# Side-chain substitutions in a minibinder against FliS

The target is the flagellar secretion chaperone FliS from Syntrophobacterales.

Target sequence: MPNPVDTYRKTGVETADPLKLVIMCYDAVIDDLRKAKEYHQEKNLEATYDRVRHAQDVITELLVALDYEKGGDIAVNLGRLYNFVLRQLIVVNSRTDPQHYETLIKLLEELKGAWEQIATQQGASLGTQNGGTIVG

Starting binder sequence: MSESERRAYILFILNQAKAEREIYRMVRKEEKELIDKIENTKDPKERERLIKELIELRKDYSEDKLKEVEKKIEALERML

Folding the sequences together gives this model.
């Protein structure tokens, strides 16, 4: 059964926690959508589009970073979820319903929470000299 | 794998399945909006485009696929 830690490609410097980077990406997208919702309600379409575009870019980064060989079904399922979100972000420009933003935010918050649980378990299960100290 | 790690793993997969189930609710709302647009659009080319979009949406998010997702959720919940 694939390990969620292996869902994304591991390249570059070992100083970064890969799960923390994924969670930071989720935070960025959620922040973008919250601000886009506010700007849309204020009728500031230029700011709305800038935030939606940034959210699209971050989701695309997550999508292209997926490692289907090591991540297996987890990566496949996340790919489908990310493609759905990207589709919704394309149509959000033709909608004025703030509920659309809230539904996407809630979906992403649930997924982020699952990543946070995995990160906590990884931190808790990593041993140090003291056996209980987490090294992240 | 510890019991704590096993539970976290199952909960992670369960969360993904529940996210997929939520997508079907969003799609059903989108279907209603497309039907309304189809009924109110007078341009035949735009109407045809909207109908093709509706057909693809229903094919991509079929009731059979939703039933498979719901079975997966039930199976995962039993593993906890």
């Amino acid at each position: 059964m694939p390990n969620p830690v292996d869902t994304y490609r591991k390249t570059g410097v070992e100083t970064a926690d890969p799960l923390k980077l994924v969670i930071m990406c989720y935070d960025a997208v959620i922040d973008d959508l919250r601000k886009a919702k506010e700007y849309h309600q204020e009728k500031n379409l230029e700011a709305t589009y800038d935030r939606v575009r940034h959210a699209q870019d971050v989701i695309t980064e997550l999508l292209v970073a997926l490692d289907y060989e090591k991540g297996g079904d987890i990566a496949v399922n996340l790919g489908r979820l990310y493609n759905f979100v990207l589709r919704q972000l394309i149509v959000v420009n033709s909608r004025t319903d703030p509920q659309h933003y809230e539904t996407l935010i809630k979906l992403l918050e649930e997924l982020k929470g699952a990543w946070e649980q995995i990160a906590t378990q990884q931190g808790a299960s990593l041993g140090t000299q003291n056996g209980g100290t987490i090294v992240g | 794998m510890s019991e704590s790690e096993r539970r976290a793993y199952i909960l992670f997969i369960l969360n993904q399945a529940k996210a997929e189930r939520e997508i079907y609710r969003m799609v059903r709302k989108e279907e209603k909006e497309l039907i309304d647009k189809i009924e109110n659009t007078k341009d035949p080319k735009e109407r045809e485009r909207l109908i093709k979009e509706l057909i693809e949406l229903r094919k991509d998010y079929s009731e059979d696929k939703l039933k498979e997702v719901e079975k997966k959720i039930e199976a995962l919940e039993r593993m906890l």

All structures and outcomes described here are computed predictions, not measurements.

## 1. p.Phe12Tyr

This mutant is predicted to bind far more weakly than the starting binder, which remains the parent sequence. Phe12, in the binder's first helix, nestles among the target's Pro4, Ile74, Ala114, Trp115 and Ile118. Tyrosine cannot be placed reliably, but a plausible inference is that its hydroxyl is costly to bury among these largely nonpolar neighbors.

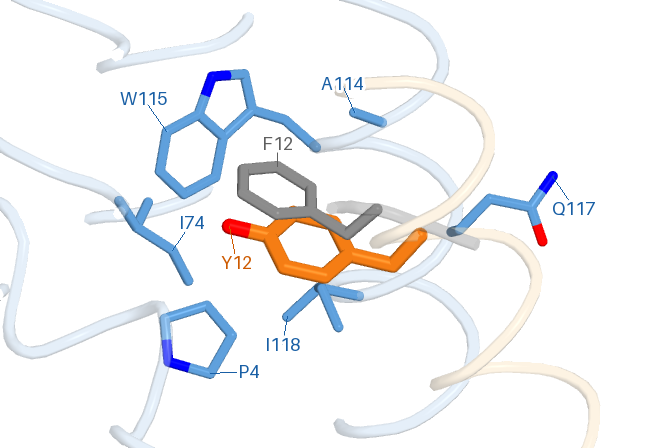
Close-up of p.Phe12Tyr, with the old side chain gray, the new one orange, and target residues including Pro4, Ile74, Trp115 and Ile118 blue. Each close-up shows one of several predicted models, with close polar atoms joined by dashes; the text goes by what most predictions agree on, which may be fewer bonds.

## 2. p.Glu30Phe

The substitution is predicted to be damaging and is dropped. Further along the first helix, Glu30 forms a salt bridge with target Arg87 and a hydrogen bond with target Gln88. A phenyl ring can make neither, which may explain the loss, although the mutant's own contacts are uncertain.

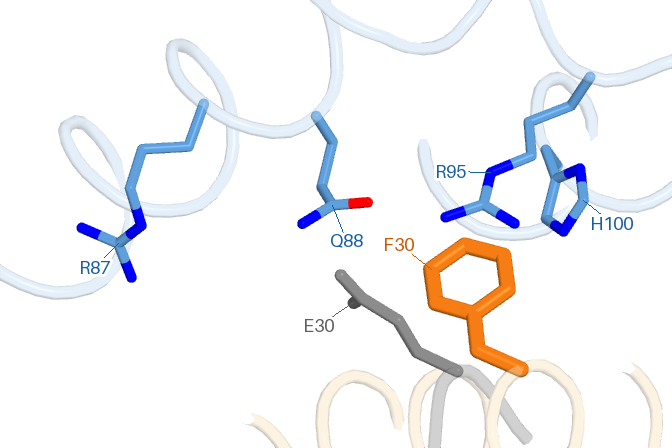
The site of p.Glu30Phe, with target Arg87, Gln88, Arg95 and His100.

## 3. p.Ala8Tyr

Weaker binding is predicted, so alanine stays. The small Ala8 side chain, also in the first helix, lies against target Gln121. Tyrosine may be too bulky for so close an approach, but there is no dependable model of the mutant complex to confirm crowding.

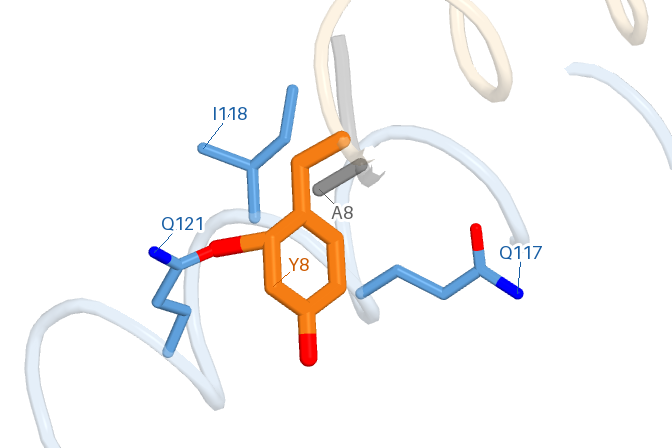
The p.Ala8Tyr substitution beside target Gln117, Ile118 and Gln121.

## 4. p.Ile13Asn + p.Gln16Tyr

The pair is predicted to be tolerated, without benefit, and is not retained. Binder Ile13 only grazes target Met1, and asparagine finds no lasting partner. Binder Gln16 contacts target Leu78, whereas tyrosine reaches the target's Asn77, Leu78, Leu81 and Leu111 and hydrogen-bonds to the Asn77 backbone.

Elsewhere, binder Leu11, Lys18 and Glu22 gain contacts, while binder Glu5 loses its hydrogen bond to target Ser125 and binder Ala19 leaves target Leu81. A broader contact surface need not improve predicted binding.

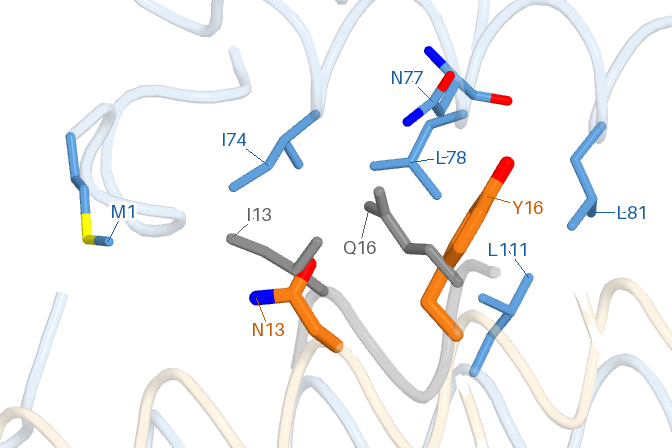
View of p.Ile13Asn + p.Gln16Tyr, with target residues including Met1, Asn77, Leu78 and Leu81.

## 5. p.Glu20Met

This mutant is predicted to bind more tightly and becomes the parent sequence. Glu20, midway along the first helix, only skims target Arg80 and Leu81; methionine settles against both. Despite the nearby positive charge, glutamate makes no salt bridge here. A flexible nonpolar chain probably better suits the leucine and the hydrocarbon stem of the arginine. Binder Gln16 also gains contact with target Ile74, while the hydrogen bond from binder Glu5 to target Ser125 disappears.

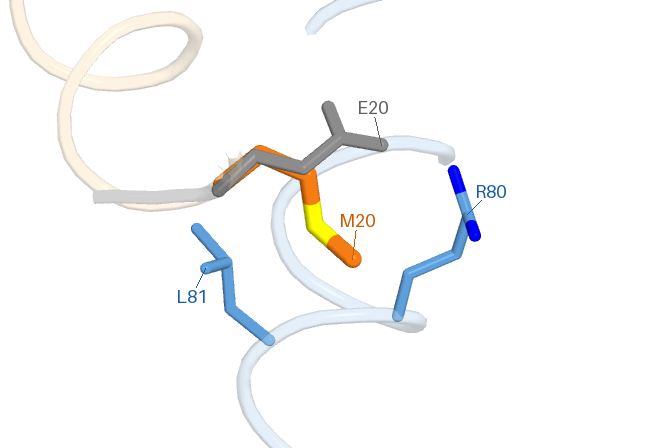
The p.Glu20Met substitution with target Arg80 and Leu81.

## 6. p.Phe12Trp + p.Val27Phe

Together these substitutions are predicted to be severely damaging, and neither is kept. Binder Trp12 meets the same nonpolar target residues as phenylalanine. Binder Val27, later in the same helix, rests against target Phe84, but its aromatic replacement has no sustained contact with FliS. The larger indole may strain the fit at position 12, or the lost contact at position 27 may matter; this mutant cannot separate the two.

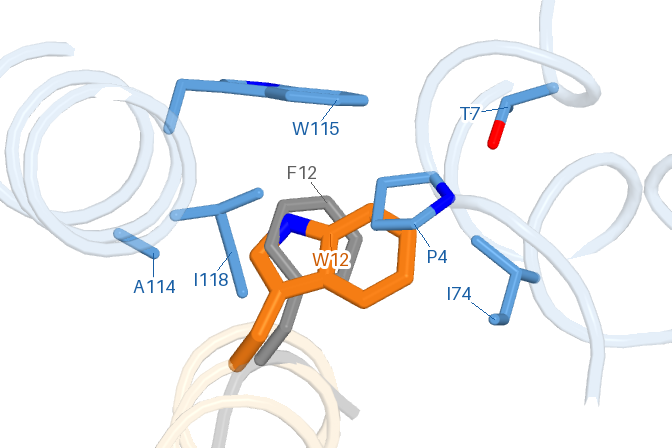
Close-up of p.Phe12Trp among target Pro4, Thr7, Ile74, Ala114, Trp115 and Ile118.

## 7. p.Ala19Phe

The mutant is predicted to bind more weakly and is set aside. From the middle of the first helix, Ala19 contacts target Leu81 and Leu111, and phenylalanine adds target Leu107. However, binder Ile23 loses that same leucine, binder Gln16 leaves target Ile74, and binder Asn15 loses its hydrogen bond to the backbone of target Glu110. The ring appears to make room for itself at its neighbors' expense.

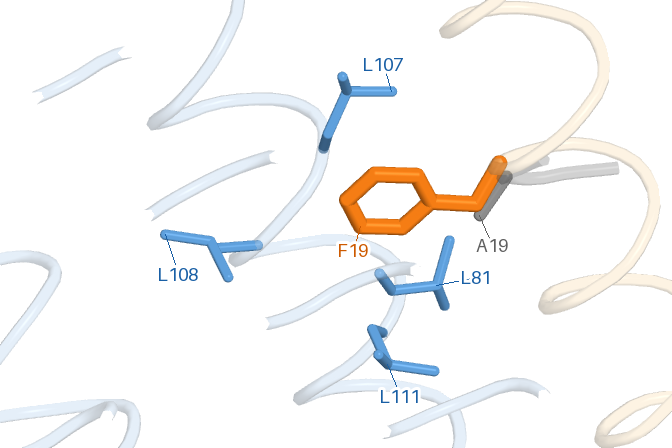
The site of p.Ala19Phe, with target Leu81, Leu107, Leu108 and Leu111.

## 8. p.Ile23Met

Predicted to be advantageous, this substitution joins Met20 in the parent sequence. One helical turn beyond that residue, Ile23 contacts target Leu81, Phe84 and Leu107. Methionine keeps the first two and exchanges Leu107 for target Arg80. Its unbranched chain may follow this surface more easily than the branched isoleucine, although contacts also shift toward the binder's amino terminus, so the benefit need not be wholly local.

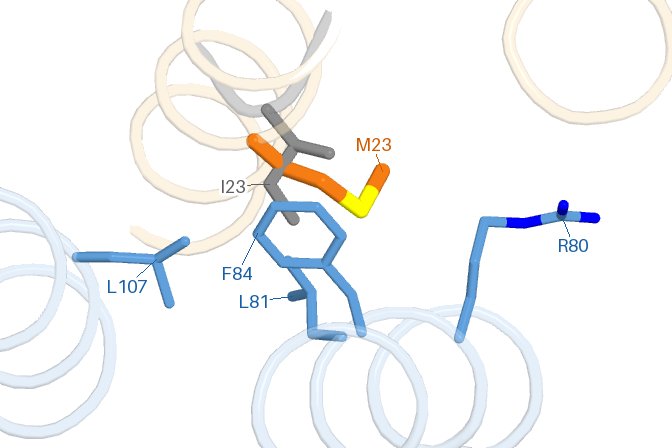
View of p.Ile23Met with target Arg80, Leu81, Phe84 and Leu107.

## 9. p.Gln16Glu

Predicted binding is essentially unchanged, and glutamine stays. In the current parent sequence, Gln16 lies against target Asn77 and hydrogen-bonds both to it and to the backbone of target Ile74. Glutamate preserves the Asn77 interactions but lacks the amide donor and loses the backbone bond, which therefore seems dispensable.

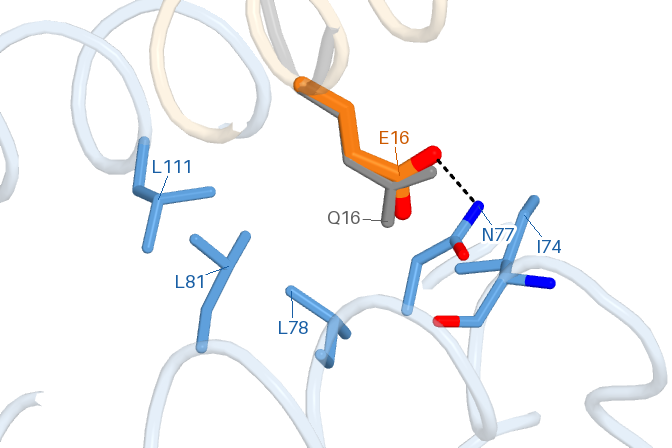
The p.Gln16Glu substitution with target Ile74, Asn77, Leu78, Leu81 and Leu111.

## 10. p.Ser4Glu + p.Gln16Phe

This combination is predicted to be damaging and is discarded. Near the start of the first helix, Ser4 hydrogen-bonds to target Gln121, which glutamate hardly reaches. Binder Phe16 trades glutamine's hydrogen bonds for contact with the target's Asn77, Leu78, Leu81 and Leu111. Meanwhile, binder Asn15 loses its bond to the target Glu110 backbone, and binder Ala19 parts from target Leu81 and Leu107. Neither substitution can be blamed alone, particularly since mutant 4 tolerates a ring at position 16.

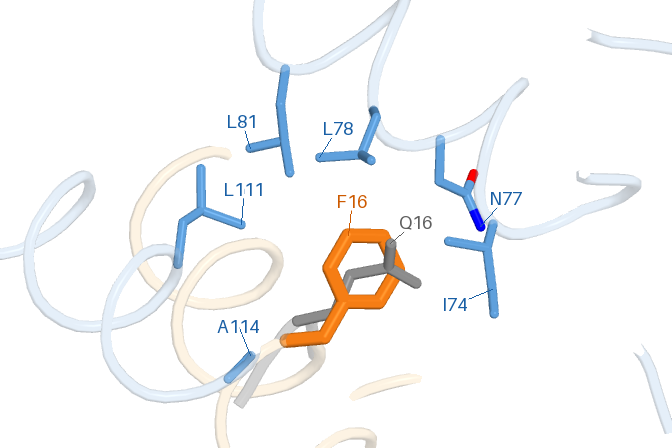
Close-up of p.Gln16Phe, with target residues including Asn77, Leu78, Leu81 and Leu111.

## 11. p.Tyr61Trp

Much weaker binding is predicted, and the parent sequence keeps tyrosine. From a binder loop, Tyr61 leans on target Phe84; tryptophan touches target Arg80 as well. On the first helix, however, binder Asn15 and Lys18 both lose their interactions with target Glu110. The larger ring may alter how that helix sits, though these changes do not fully explain so large a penalty.

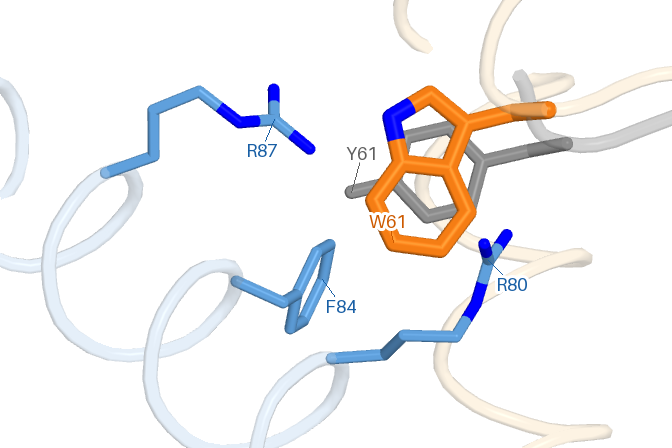
The site of p.Tyr61Trp, with target Arg80, Phe84 and Arg87.

## 12. p.Asp60Glu

The substitution is predicted to be tolerated but is not carried forward. Asp60, in the same binder loop, has only marginal contact with target Arg80, and the longer glutamate has no consistent target partner. Binder Lys65 comes near the similarly charged Arg80 without an evident net cost.

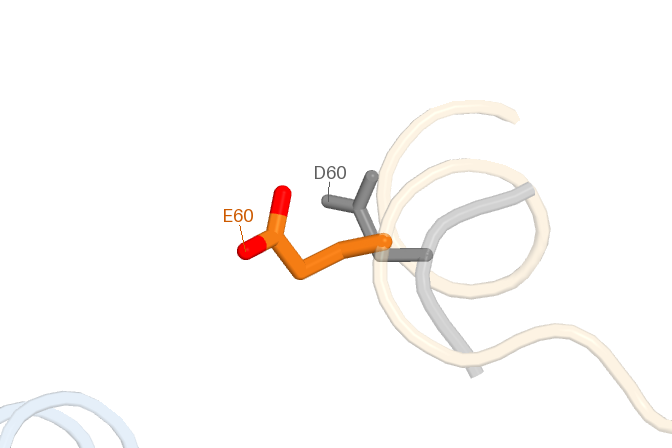
Close-up of p.Asp60Glu, with no target residue near enough to be drawn.

## 13. p.Lys29Arg

This mutant is predicted to bind about as tightly as the parent sequence, which stands. Lys29, on the first helix, brushes target Asp97, while arginine lies near the positive charge of target Arg95. Binder Tyr9 also loses contact with target Pro4. Neither basic side chain forms a salt bridge with FliS, consistent with a peripheral role.

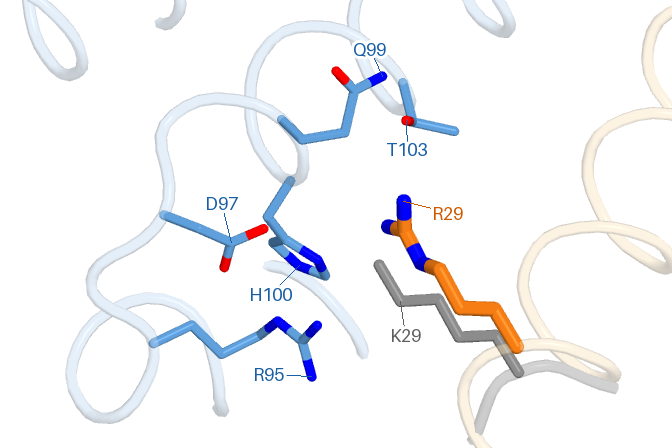
View of p.Lys29Arg with target Arg95, Asp97, Gln99, His100 and Thr103.

## 14. p.Val27Met

Tighter binding is predicted, and Met27 enters the parent sequence. Valine and methionine both contact target Phe84, while the mutant loses binder Tyr61's contact with that ring and the salt bridge from binder Glu33 to target Arg95. The contacts alone therefore do not explain the gain. Flexible methionine may fit the ring more closely than short valine or the rigid phenylalanine of mutant 6.

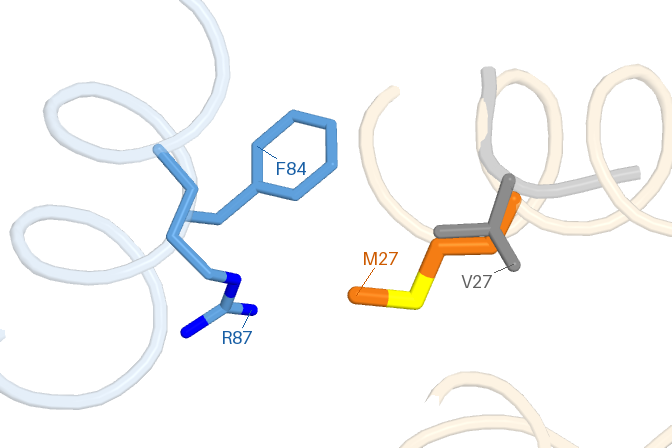
The p.Val27Met substitution beside target Phe84 and Arg87.

## 15. p.Phe12Tyr

Repeated in the current parent sequence, this substitution is again predicted to be severely damaging and is rejected. This time tyrosine can be placed, and it meets the same target residues as phenylalanine: Pro4, Ile74, Ala114, Trp115 and Ile118. Its hydroxyl gains no hydrogen bond to FliS, and binder Gln16 loses its interactions with target Asn77. This supports the inference that an unpaired polar group is costly here, even when the ring keeps its neighbors.

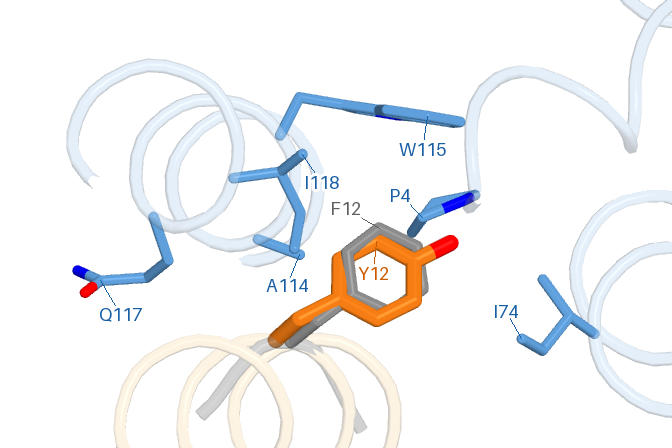
The site of p.Phe12Tyr, with target Pro4, Ile74, Ala114, Trp115, Gln117 and Ile118.

## 16. p.Glu22Thr + p.Ile55Glu

The double mutant is predicted to bind more tightly, and both substitutions pass into the parent sequence. Binder Glu22 contacts target Thr103 and forms a salt bridge with target Lys106. Threonine, offering both a methyl group and a hydroxyl, instead lies against target Leu107 and hydrogen-bonds to target Glu110. Binder Glu33 regains its salt bridge to target Arg95, while binder Asn15 loses its bond to the Glu110 backbone.

Position 55, in the binder's second helix, has no persistent target contact with either side chain. Thr22 thus offers the more direct explanation, but neither substitution is tested alone.

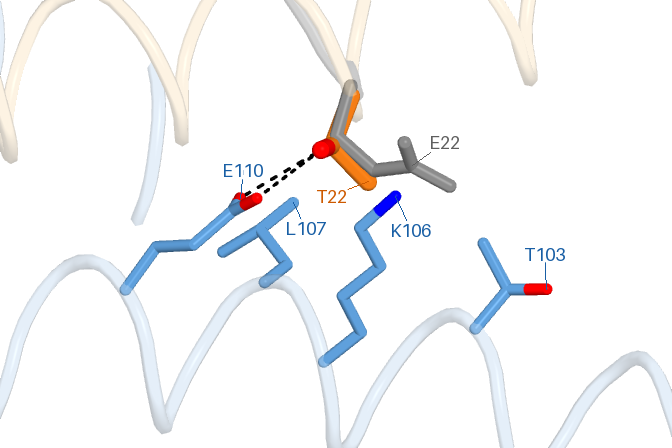
Close-up of p.Glu22Thr with target Thr103, Lys106, Leu107 and Glu110.

## 17. p.Lys72Thr

The substitution is predicted to be neutral and is not adopted. Lys72, in the binder's third helix, makes glancing contact with target Asn77, which the shorter threonine does not maintain. Binder Arg25 approaches the like charge of target Lys106, and binder Glu5 leaves target Gln121, with no apparent net effect.

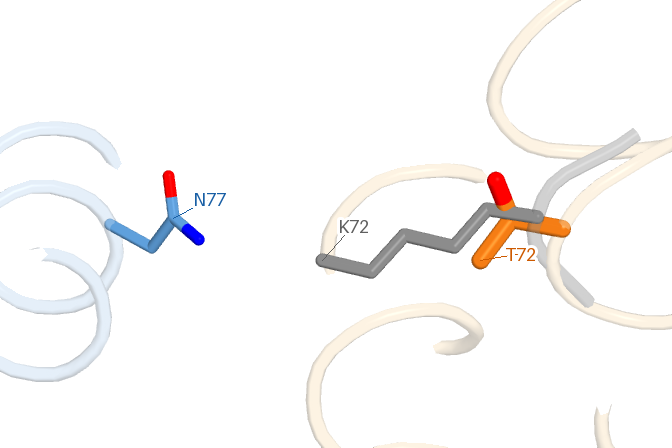
The p.Lys72Thr substitution with target Asn77.

## The resulting design and what FliS favors

The best design is mutant 16, which carries p.Glu20Met + p.Glu22Thr + p.Ile23Met + p.Val27Met + p.Ile55Glu. It is predicted to bind far more tightly than the starting binder, and its interface is modelled with confidence.

Final binder sequence: MSESERRAYILFILNQAKAMRTMYRMMRKEEKELIDKIENTKDPKERERLIKELEELRKDYSEDKLKEVEKKIEALERML

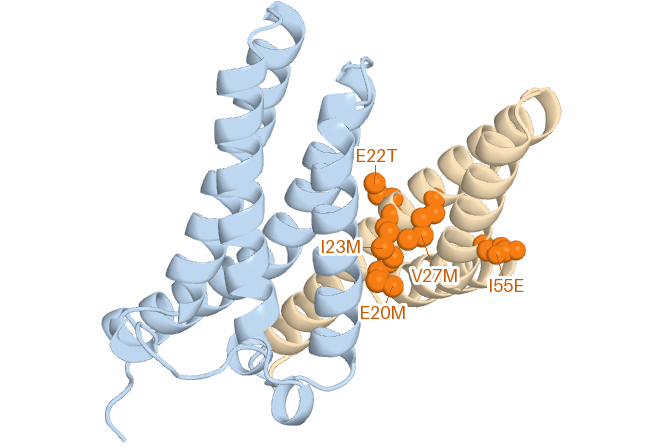
The whole final complex, with the target pale blue, the binder pale orange, and side chains that differ from the start as orange spheres.

The predictions favor an interface carried mainly by the binder's first helix. Position 12 calls for phenylalanine against the target's Pro4, Ile74, Ala114, Trp115 and Ile118. Flexible, nonpolar methionines are preferred at binder positions 20, 23 and 27, which together with Met26 cover the surface around target Leu81 and Phe84. Alanine is favored over the aromatic residues tried at binder positions 8 and 19.

Polar contacts border this nonpolar strip. Binder Glu30 hydrogen-bonds to target Gln88, and binder Glu33 and Asp60 pair with target Arg95 and Arg87, respectively. Binder Thr22, facing target Leu107 and Glu110, is favored at least in combination with Glu55. Binder positions 16, 29, 60 and 72 allow some variation without predicted gain.

The predictions argue against adding a hydroxyl to binder Phe12, replacing Glu30 with a nonpolar ring, enlarging Tyr61 to tryptophan, or combining Trp12 with Phe27. No mutant with a new or larger aromatic side chain improves predicted binding, even where it reaches more of FliS, so the better prospect on this surface is an adaptable side chain that fits the space available.